# Side-chain swaps in a nanobody against a Veillonellaceae tetraphosphatase

A tyrosine at the end of a helix marks this site on the symmetrical bis(5'-nucleosyl)-tetraphosphatase from Veillonellaceae, just ahead of a short loop running through glycine, arginine, threonine, leucine and proline. The binder is a nanobody (VHH). All structures and changes in binding described here are computed, not measured.

Target sequence: MCTQEINERIRQELQQSLSPRRYRHTLGVASAARRLALANGAAADKAETAGLLHDAAKELPLPDMQRLAVQEYGRTLPETIFRTASLLHGYAATTIARERYQIDDDDILKAIAHHTTGAAAMGLLEKIVFMADYIEENRDFEGVETLREITARSLDEGVLAGYDMTILHLLEQHKTIYAGTVTNRNAHLLQMRSQGGRD

Starting nanobody: QVQLVESGGGLVQPGGSLRLSCVASGFTVSSAGMNWFRQAPGKEREFVAGVKENSDITYYADSVKGRFTVSRDDAKNTVYLQMNSLKPEDTGVYYCKRVDWELALSLWGQGTQVTVSS

Backbone model:
Amino acid sequence: MCTQEINERIRQELQQSLSPRRYRHTLGVASAARRLALANGAAADKAETAGLLHDAAKELPLPDMQRLAVQEYGRTLPETIFRTASLLHGYAATTIARERYQIDDDDILKAIAHHTTGAAAMGLLEKIVFMADYIEENRDFEGVETLREITARSLDEGVLAGYDMTILHLLEQHKTIYAGTVTNRNAHLLQMRSQGGRD
Amino acid sequence: QVQLVESGGGLVQPGGSLRLSCVASGFTVSSAGMNWFRQAPGKEREFVAGVKENSDITYYADSVKGRFTVSRDDAKNTVYLQMNSLKPEDTGVYYCKRVDWELALSLWGQGTQVTVSS
């Protein structure tokens, strides 16, 4: 089954399993991920697949997300991720991708897993889906147009801005910050400095 | 080469014990999440027990709590599963799995058969 046939099957099945609002967001992410992939020299069909599946587990109860995540990761995930549905659903969706759709491509699976938390050493497809989730056409939060402009000029600058916006938002709301977000943000910043020349 | 090799399976009577070993090469077992899964005929693989990286924190499926113990011997680069009070329901192929959740990568061993029958 070719990538286009797999993506069409995914769209049809997600339409039946997700709320209309979540499905619309999912299509937006898939479309944004495809465009970012074309602009940045990544495999557009893989970016679309990861975008379609990124929230496949989003509307499941936490215990169901946990059962899915254990199938792929055992009990290795940090307890903060494992107990927090908003952090866990990407990892849970990797089981859906592998078991239901026979997706074994590590780049696709990484992009799904890390789309919320980021990771210390994200590859190109991971960065694309991470940003597509922030900037897809249906997003209308304050600052989204600035984030779209930054990302259009530089994917790496977009990723940094995305981490920073999340951290600033959580601080303003006096909410708990997942420490891994800070660690991942710093790793990304240091990667950018090493690529951009020197001290 | 990064490899996991399970051993120690066999045929045992109900109530018996077995100790499974998972010998790792190409990485240090303490640096990764190490997990045991099992698969009975016609069923999905299911989590059995695990030990977290860089710690002695362990987890168990409800079906094996109090009967199975997972442990790690860093000197031998080996993970063990001590299985006591075995039941026919414990029959299956037991797999060792290394998980790197930050890289979203995993490695399976080839498995070792455990058969519990009278």
């Amino acid at each position: 089954m070719c990538t286009q046939e797999i993506n069409e099957r995914i769209r049809q099945e997600l339409q039946q399993s997700l709320s209309p609002r979540r499905y619309r967001h999912t299509l937006g992410v898939a479309s944004a991920a495809r465009r970012l992939a074309l602009a940045n020299g990544a495999a557009a069909d893989k970016a679309e697949t990861a975008g379609l599946l990124h929230d496949a587990a989003k509307e499941l109860p936490l215990p169901d997300m946990q059962r899915l995540a254990v199938q792929e990761y055992g009990r290795t995930l940090p307890e903060t991720i494992f107990r927090t549905a908003s952090l866990l659903h990407g990892y849970a969706a990797t089981t859906i991708a592998r078991e239901r759709y026979q997706i074994d491509d590590d780049d696709i699976l990484k992009a799904i897993a890390h789309h919320t938390t980021g990771a210390a050493a994200m590859g190109l497809l991971e960065k694309i889906v991470f940003m597509a989730d922030y900037i897809e056409e249906n997003r209308d939060f304050e600052g989204v147009e600035t984030l779209r402009e930054i990302t259009a000029r530089s994917l790496d600058e977009g990723v940094l801005a995305g981490y920073d916006m999340t951290i600033l938002h959580l601080l303003e709301q006096h909410k708990t910050i997942y420490a891994g977000t800070v660690t991942n943000r710093n790793a990304h910043l240091l990667q950018m400095r090493s690529q951009g020349g020197r001290d | 080469q990064v490899q996991l090799v399970e051993s120690g399976g066999g045929l045992v009577q109900p109530g018996g014990s077995l100790r499974l070993s998972c010998v790792a090469s190409g990485f240090t077992v303490s640096s990764a999440g190490m997990n045991w899964f099992r698969q009975a005929p016609g069923k999905e693989r299911e989590f059995v027990a695990g030990v977290k990286e860089n710690s002695d924190i362990t987890y168990y499926a409800d079906s094996v709590k109090g009967r199975f113990t997972v442990s790690r011997d860093d000197a031998k680069n080996t993970v063990y599963l001590q299985m006591n009070s075995l039941k026919p329901e414990d029959t299956g192929v037991y797999y060792c799995k290394r998980v790197d959740w930050e890289l979203a990568l995993s490695l399976w061993g080839q498995g070792t058969q455990v058969t519990v029958s009278s």

Numbering is sequential along each chain and follows no antibody scheme. In the starting model, the nanobody's CDR3 lies against target Tyr73 and its surroundings, while CDR1, CDR2 and framework residues Phe37 and Phe47 meet the target's Gly74–Pro78 loop. Each mutant carries one swap in the nanobody and is compared with the incumbent, the best design up to that point.

## 1. Asn35Arg

In the Asn35Arg mutant, predicted binding is far weaker than in the incumbent. Asn35, in CDR1, hydrogen-bonds to the backbone of target Arg75, whereas the mutant cannot be placed on the target with confidence. Arginine is probably too long for so close an approach, and it brings positive charge toward another arginine.

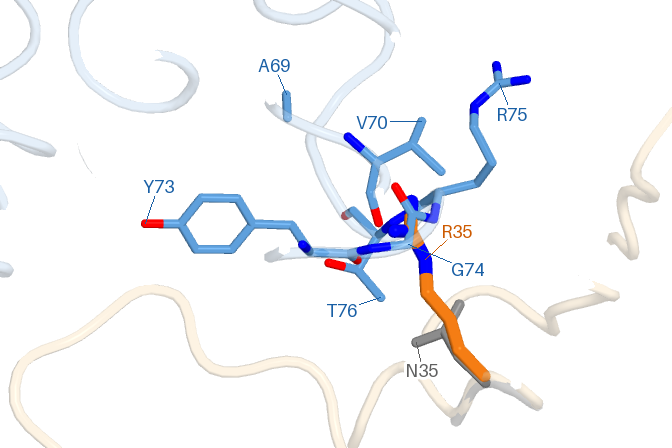
Asn35Arg laid onto the earlier pose near target Tyr73, Gly74, Arg75 and Thr76, with the old side chain gray, the new one orange and target residues blue. Dashes in these pictures mark polar contacts in a single prediction; the description keeps to bonds found in a majority of the models.

## 2. Gly33His

The predicted effect of Gly33His on binding, judged against the incumbent, is a reduction. Gly33 of CDR1 only grazes target Thr76, and histidine leaves the binding arrangement uncertain. A ring may crowd the loop where glycine leaves room.

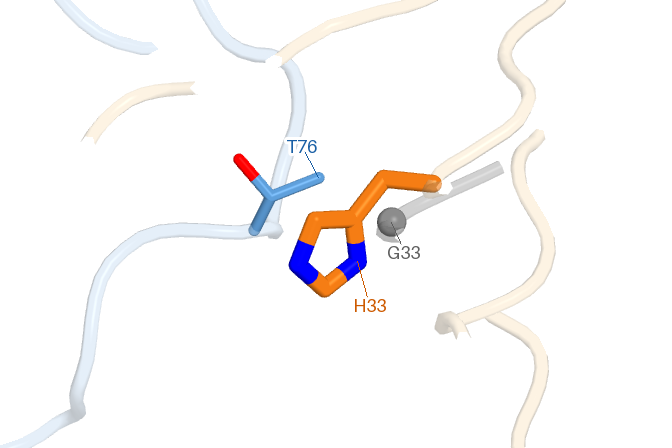
Gly33His beside target Thr76.

## 3. Leu103Pro

With Leu103Pro included, the nanobody is expected to fall far short of the incumbent. Leu103, in CDR3, makes only glancing contact with target Lys110 and His114, yet the mutant yields no reliable complex. Proline restricts the backbone and removes an amide hydrogen, so it may distort CDR3.

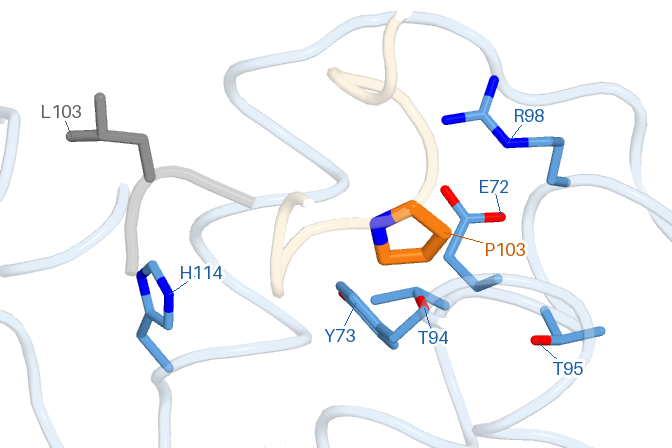
Leu103Pro laid onto the earlier pose near target Tyr73, Arg98 and His114.

## 4. Trp101Tyr

The Trp101Tyr mutant is predicted to bind about as strongly as the incumbent. Trp101 of CDR3 nestles among target Tyr73, Thr76, Leu77, Pro78, Ile81 and Tyr91, while its backbone hydrogen-bonds to target His114. Tyrosine gives up Thr76 and Ile81 but keeps the rest, suggesting that a smaller aromatic ring covers the essential part of this largely hydrophobic patch. Tryptophan stays.

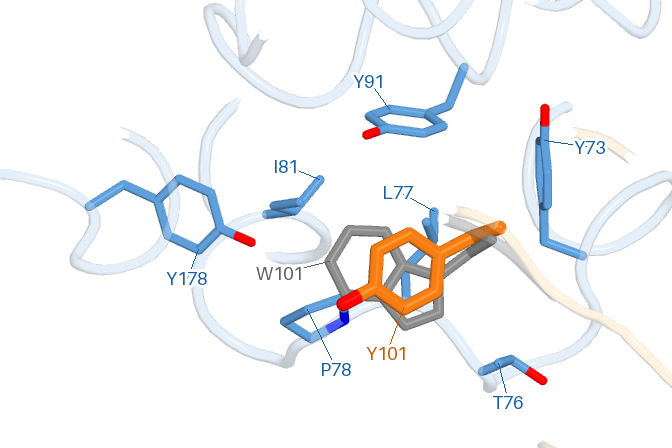
Trp101Tyr among target Tyr73, Thr76, Leu77, Pro78, Ile81 and Tyr91.

## 5. Glu102Phe

Relative to the incumbent, Glu102Phe causes a large reduction in computed binding. Glu102, in CDR3, hydrogen-bonds through its backbone to target His114, and the mutant has no dependable placement. Phenylalanine could in principle make the same bond, so its rigid, nonpolar bulk is the likelier problem.

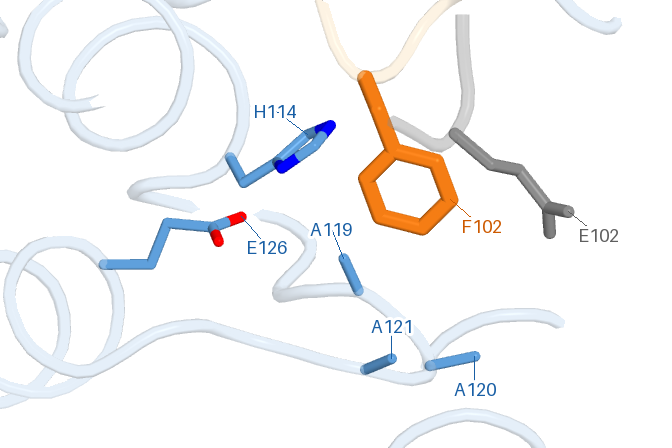
Glu102Phe laid onto the earlier pose near target His114, Ala119 and Glu126.

## 6. Tyr59Trp

When it carries Tyr59Trp, the nanobody is predicted to underperform the incumbent. Tyr59 of CDR2 rests on target Arg75 and hydrogen-bonds to target Glu79, and tryptophan keeps only the Arg75 contact. Nanobody Lys97 gains a salt bridge to target Glu72, but Asn35 and Lys52 lose their bonds to the target loop's backbone, and Val99 leaves target Thr76. The larger ring seems to shift the nanobody against the loop.

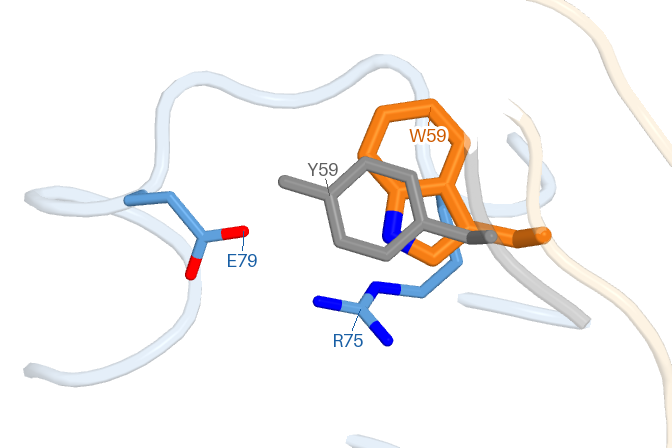
Tyr59Trp beside target Arg75 and Glu79.

## 7. Val99Met

In the Val99Met mutant, the modelled association is much weaker than in the incumbent. Val99, in CDR3, fits against target Tyr73 and Thr76, and with methionine no convincing complex emerges. Both side chains are hydrophobic, which points to methionine's length or flexibility as the difficulty.

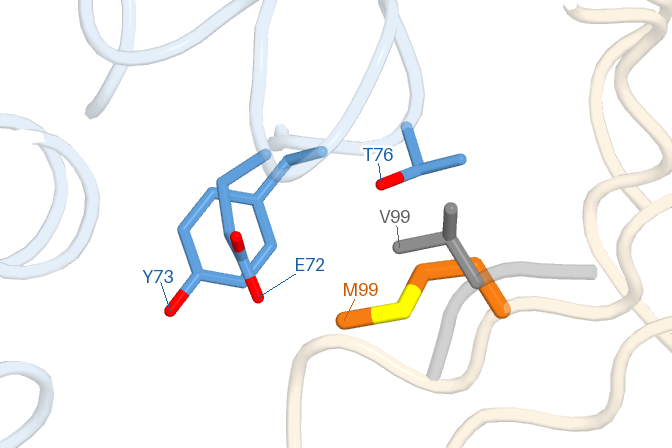
Val99Met near target Glu72, Tyr73 and Thr76.

## 8. Ser106Asp

The expected effect of Ser106Asp is a large loss of binding against the incumbent. Ser106 of CDR3 just brushes target Glu72, and the mutant's position on the target is unresolved. Repulsion between the new carboxylate and that glutamate is a plausible cause.

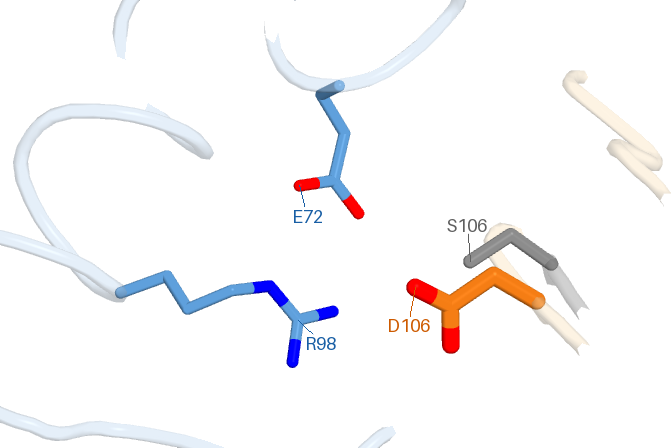
Ser106Asp near target Glu72 and Arg98.

## 9. Lys52Phe

With Lys52Phe in place, predicted binding trails the incumbent by a wide margin. Lys52, in CDR2, hydrogen-bonds to the backbone of target Leu77, and the mutant settles into no trustworthy arrangement. A phenyl ring cannot donate that bond and may be too bulky beside the loop.

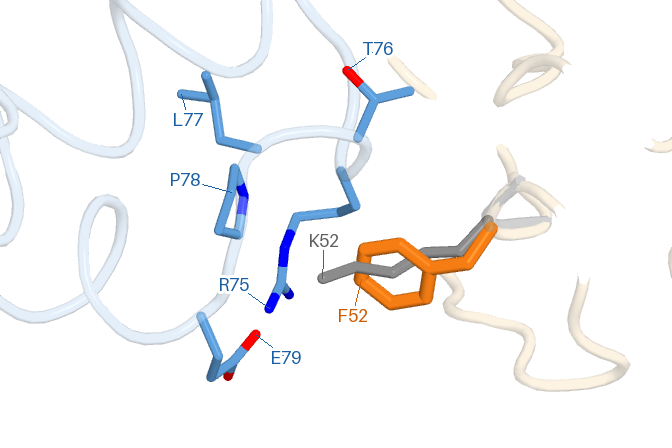
Lys52Phe laid onto the earlier pose near target Thr76, Leu77, Pro78 and Glu79.

## 10. Glu102Gln

In the Glu102Gln mutant, predicted binding is stronger than in the incumbent. The backbone hydrogen bond from position 102 to target His114 disappears, and glutamine only skims target His114 and Ala119, so the contacts do not explain the gain. Since phenylalanine also removes the charge yet fares badly, the position may prefer a side chain that is both neutral and polar. This mutant becomes the incumbent.

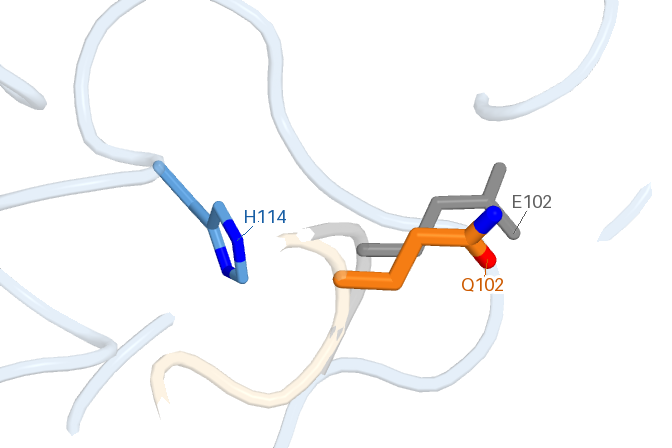
Glu102Gln beside target His114.

## 11. Leu103Asn

The computed effect of Leu103Asn on binding, judged against the new incumbent, is an improvement. Leucine lightly touches target Lys110, and asparagine lightly touches both Lys110 and His114, while nanobody Leu105 comes to rest on Lys110. A small polar residue may suit these polar neighbours without constraining the backbone as proline does. The incumbent now carries Glu102Gln + Leu103Asn.

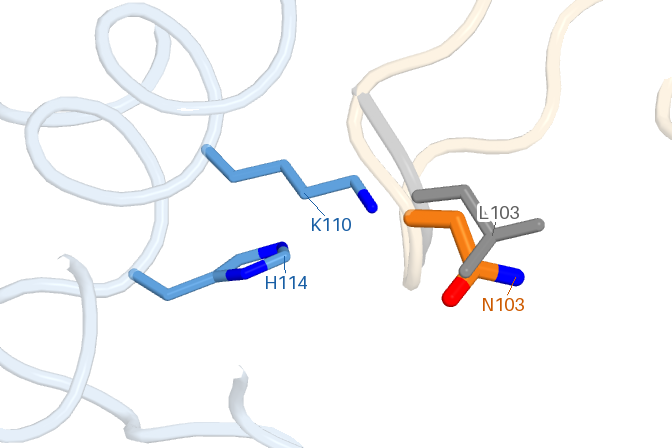
Leu103Asn near target Lys110 and His114.

## 12. Lys52Leu

A nanobody bearing Lys52Leu is expected to bind less well than the incumbent. By this stage Lys52 only skirts target Thr76 through Glu79, whereas leucine sits against Thr76. Nanobody Asn35 trades a hydrogen bond to target Thr76 for one to the Arg75 backbone, Trp101 gains a bond to the Thr76 backbone, and Leu105 leaves target Lys110. These mixed changes give no clear cause, but the losses with both leucine and phenylalanine suggest that lysine's polar, charged tip is useful near target Glu79.

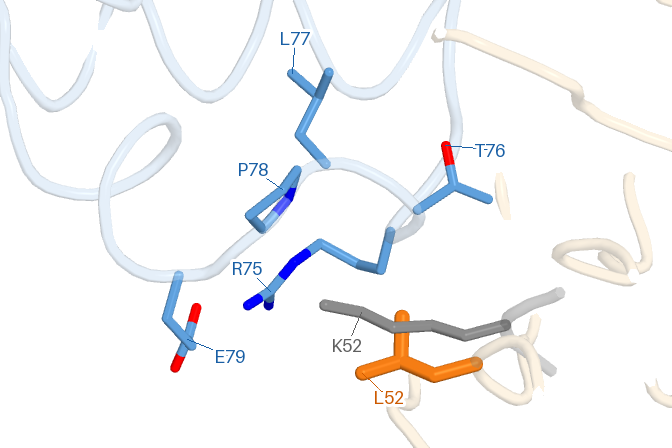
Lys52Leu beside target Thr76, Leu77, Pro78 and Glu79.

## 13. Asn35Ile

The Asn35Ile mutant is modelled as binding far more weakly than the incumbent. Isoleucine replaces the hydrogen bond to target Thr76 with packing against target Tyr73 and Thr76. Nanobody Tyr59 loses its bond to target Glu79, although Lys97 forms a salt bridge with target Glu72. Taken with the arginine result, this suggests that position 35 needs to be both short and polar.

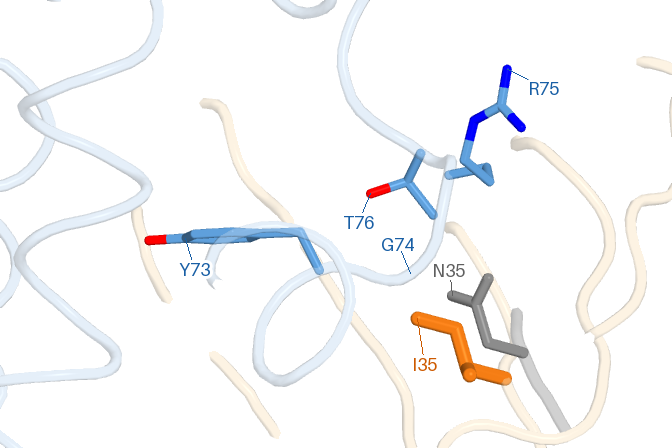
Asn35Ile near target Tyr73, Gly74, Arg75 and Thr76.

## 14. Trp101Met

Measured against the incumbent's model, the predicted effect of Trp101Met is a reduction in binding. Methionine keeps target Leu77, Pro78 and Tyr91 and the backbone bond to His114, but loses Tyr73, Thr76 and Ile81. Nanobody Gln102 gains a bond to the backbone of target Ala120, while Asn35 and Val99 lose their hold on target Thr76 and Leu105 leaves target Lys110. Tyrosine retains the Tyr73 contact at no evident cost, so an aromatic ring that reaches Tyr73 appears to matter.

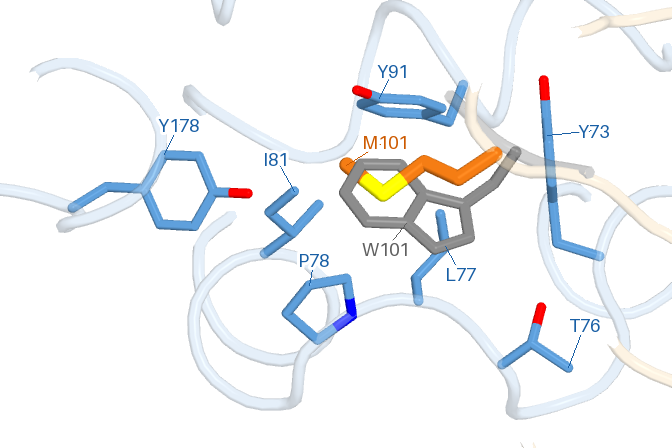
Trp101Met among target Tyr73, Thr76, Leu77, Pro78, Ile81 and Tyr91.

## 15. Ala104Gly

With Ala104Gly included, the nanobody is predicted to outbind the incumbent. Ala104 of CDR3 presses on target Lys110, whereas glycine only grazes target Asp106 and Lys110, and nanobody Leu105 also withdraws from Lys110. Elsewhere, nanobody Asn35 adds a hydrogen bond to the backbone of target Arg75, and Phe37 closes onto target Gly74. Removing the methyl group may free CDR3 enough for a better fit against the loop. The incumbent becomes Glu102Gln + Leu103Asn + Ala104Gly.

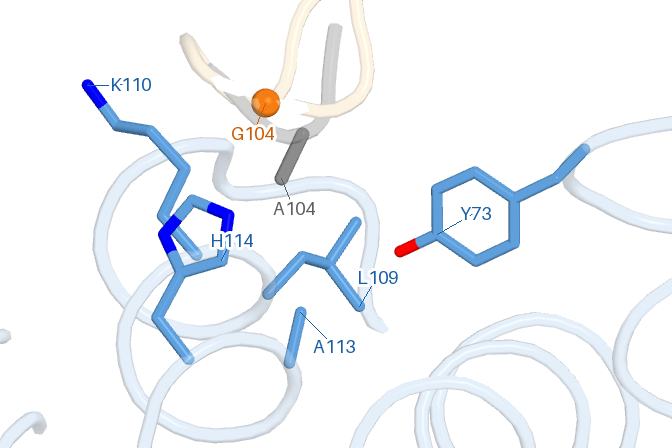
Ala104Gly near target Leu109, Lys110, Ala113 and His114.

## 16. Val99Tyr

In the Val99Tyr mutant, expected binding is far weaker than in the incumbent. Valine still lies against target Tyr73 and Thr76, and tyrosine leaves no credible model of the complex. As with methionine, the side chain probably outgrows the available space.

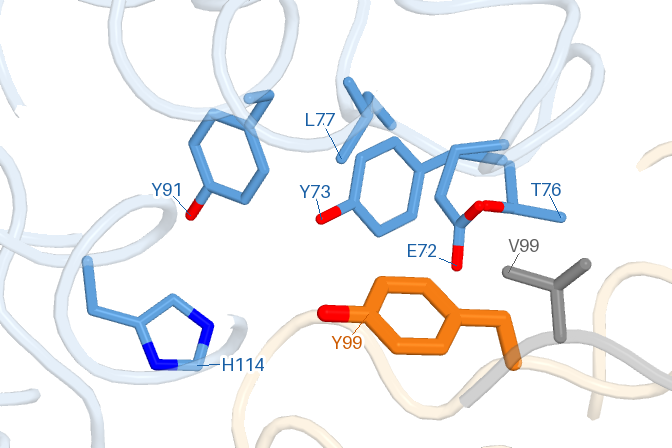
Val99Tyr near target Tyr73, Thr76, Leu77 and Tyr91.

## 17. Gly33Asn

Compared with the incumbent, Gly33Asn reduces predicted binding. Asparagine packs against target Thr76, which glycine scarcely reaches, and nanobody Trp101 gains a bond to the Thr76 backbone. However, nanobody Asn35 loses its hydrogen bonds to target Arg75 and Thr76, and Phe37 lifts off target Gly74. Together with histidine, this implies that added bulk here displaces more useful contacts.

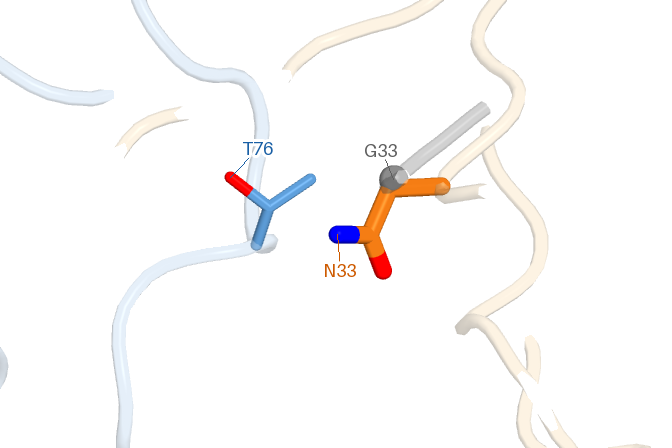
Gly33Asn beside target Thr76.

## 18. Tyr59Phe

With Tyr59Phe, the nanobody is expected to track the incumbent closely. Phenylalanine lies against target Arg75 and Glu79 as tyrosine does, lacking only the hydrogen bond to Glu79. That bond therefore seems dispensable, and tryptophan's earlier loss more likely reflects its size. Tyrosine is retained.

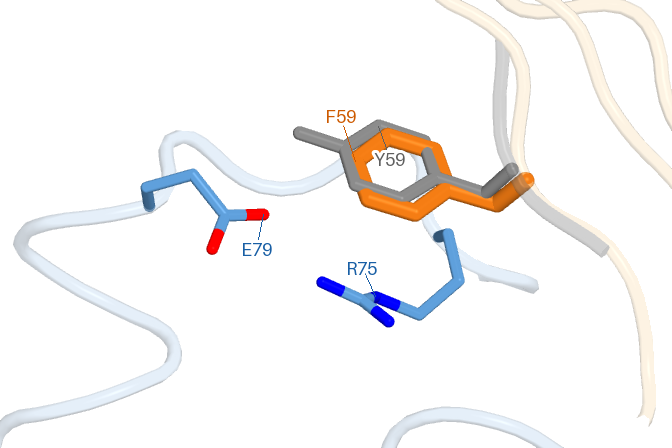
Tyr59Phe beside target Arg75 and Glu79.

## The resulting design

The best design overall is Glu102Gln + Leu103Asn + Ala104Gly. It is predicted to bind far better than the starting nanobody, and its interface is modelled with confidence.

Final nanobody: QVQLVESGGGLVQPGGSLRLSCVASGFTVSSAGMNWFRQAPGKEREFVAGVKENSDITYYADSVKGRFTVSRDDAKNTVYLQMNSLKPEDTGVYYCKRVDWQNGLSLWGQGTQVTVSS

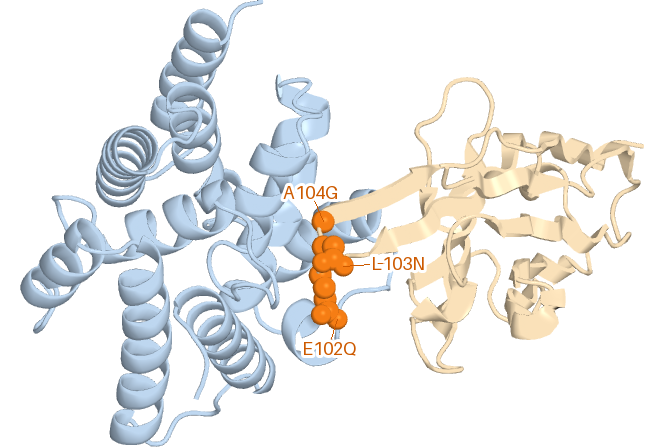
The whole final complex, with the target pale blue, the nanobody pale orange and the side chains that differ from the start as orange spheres.

## What the target wants from a binder

The predictions favor a close fit around target Tyr73 and the Gly74–Pro78 loop. Nanobody position 101 needs an aromatic ring, tryptophan or tyrosine, on the patch formed by target Tyr73, Leu77, Pro78 and Tyr91. Compact Val99 beside it and Gly33 near target Thr76 appear to leave the necessary clearance. Short, polar Asn35 and the tip of Lys52 supply hydrogen bonds to the loop, and either tyrosine or phenylalanine at 59 covers target Arg75. Nanobody Phe37, Phe47 and Lys97 also contact the target, and Glu44 ends up near the like-charged target Glu99, but these positions are untested.

In the CDR3 stretch facing target Lys110 and His114, the predictions favor neutral polar residues at 102 and 103 and glycine at 104, although none makes extensive contact. They disfavor added bulk at 33, 59 and 99, arginine or isoleucine at 35, hydrophobic replacements at 52, methionine at 101, phenylalanine at 102, proline at 103, and aspartate at 106 beside target Glu72.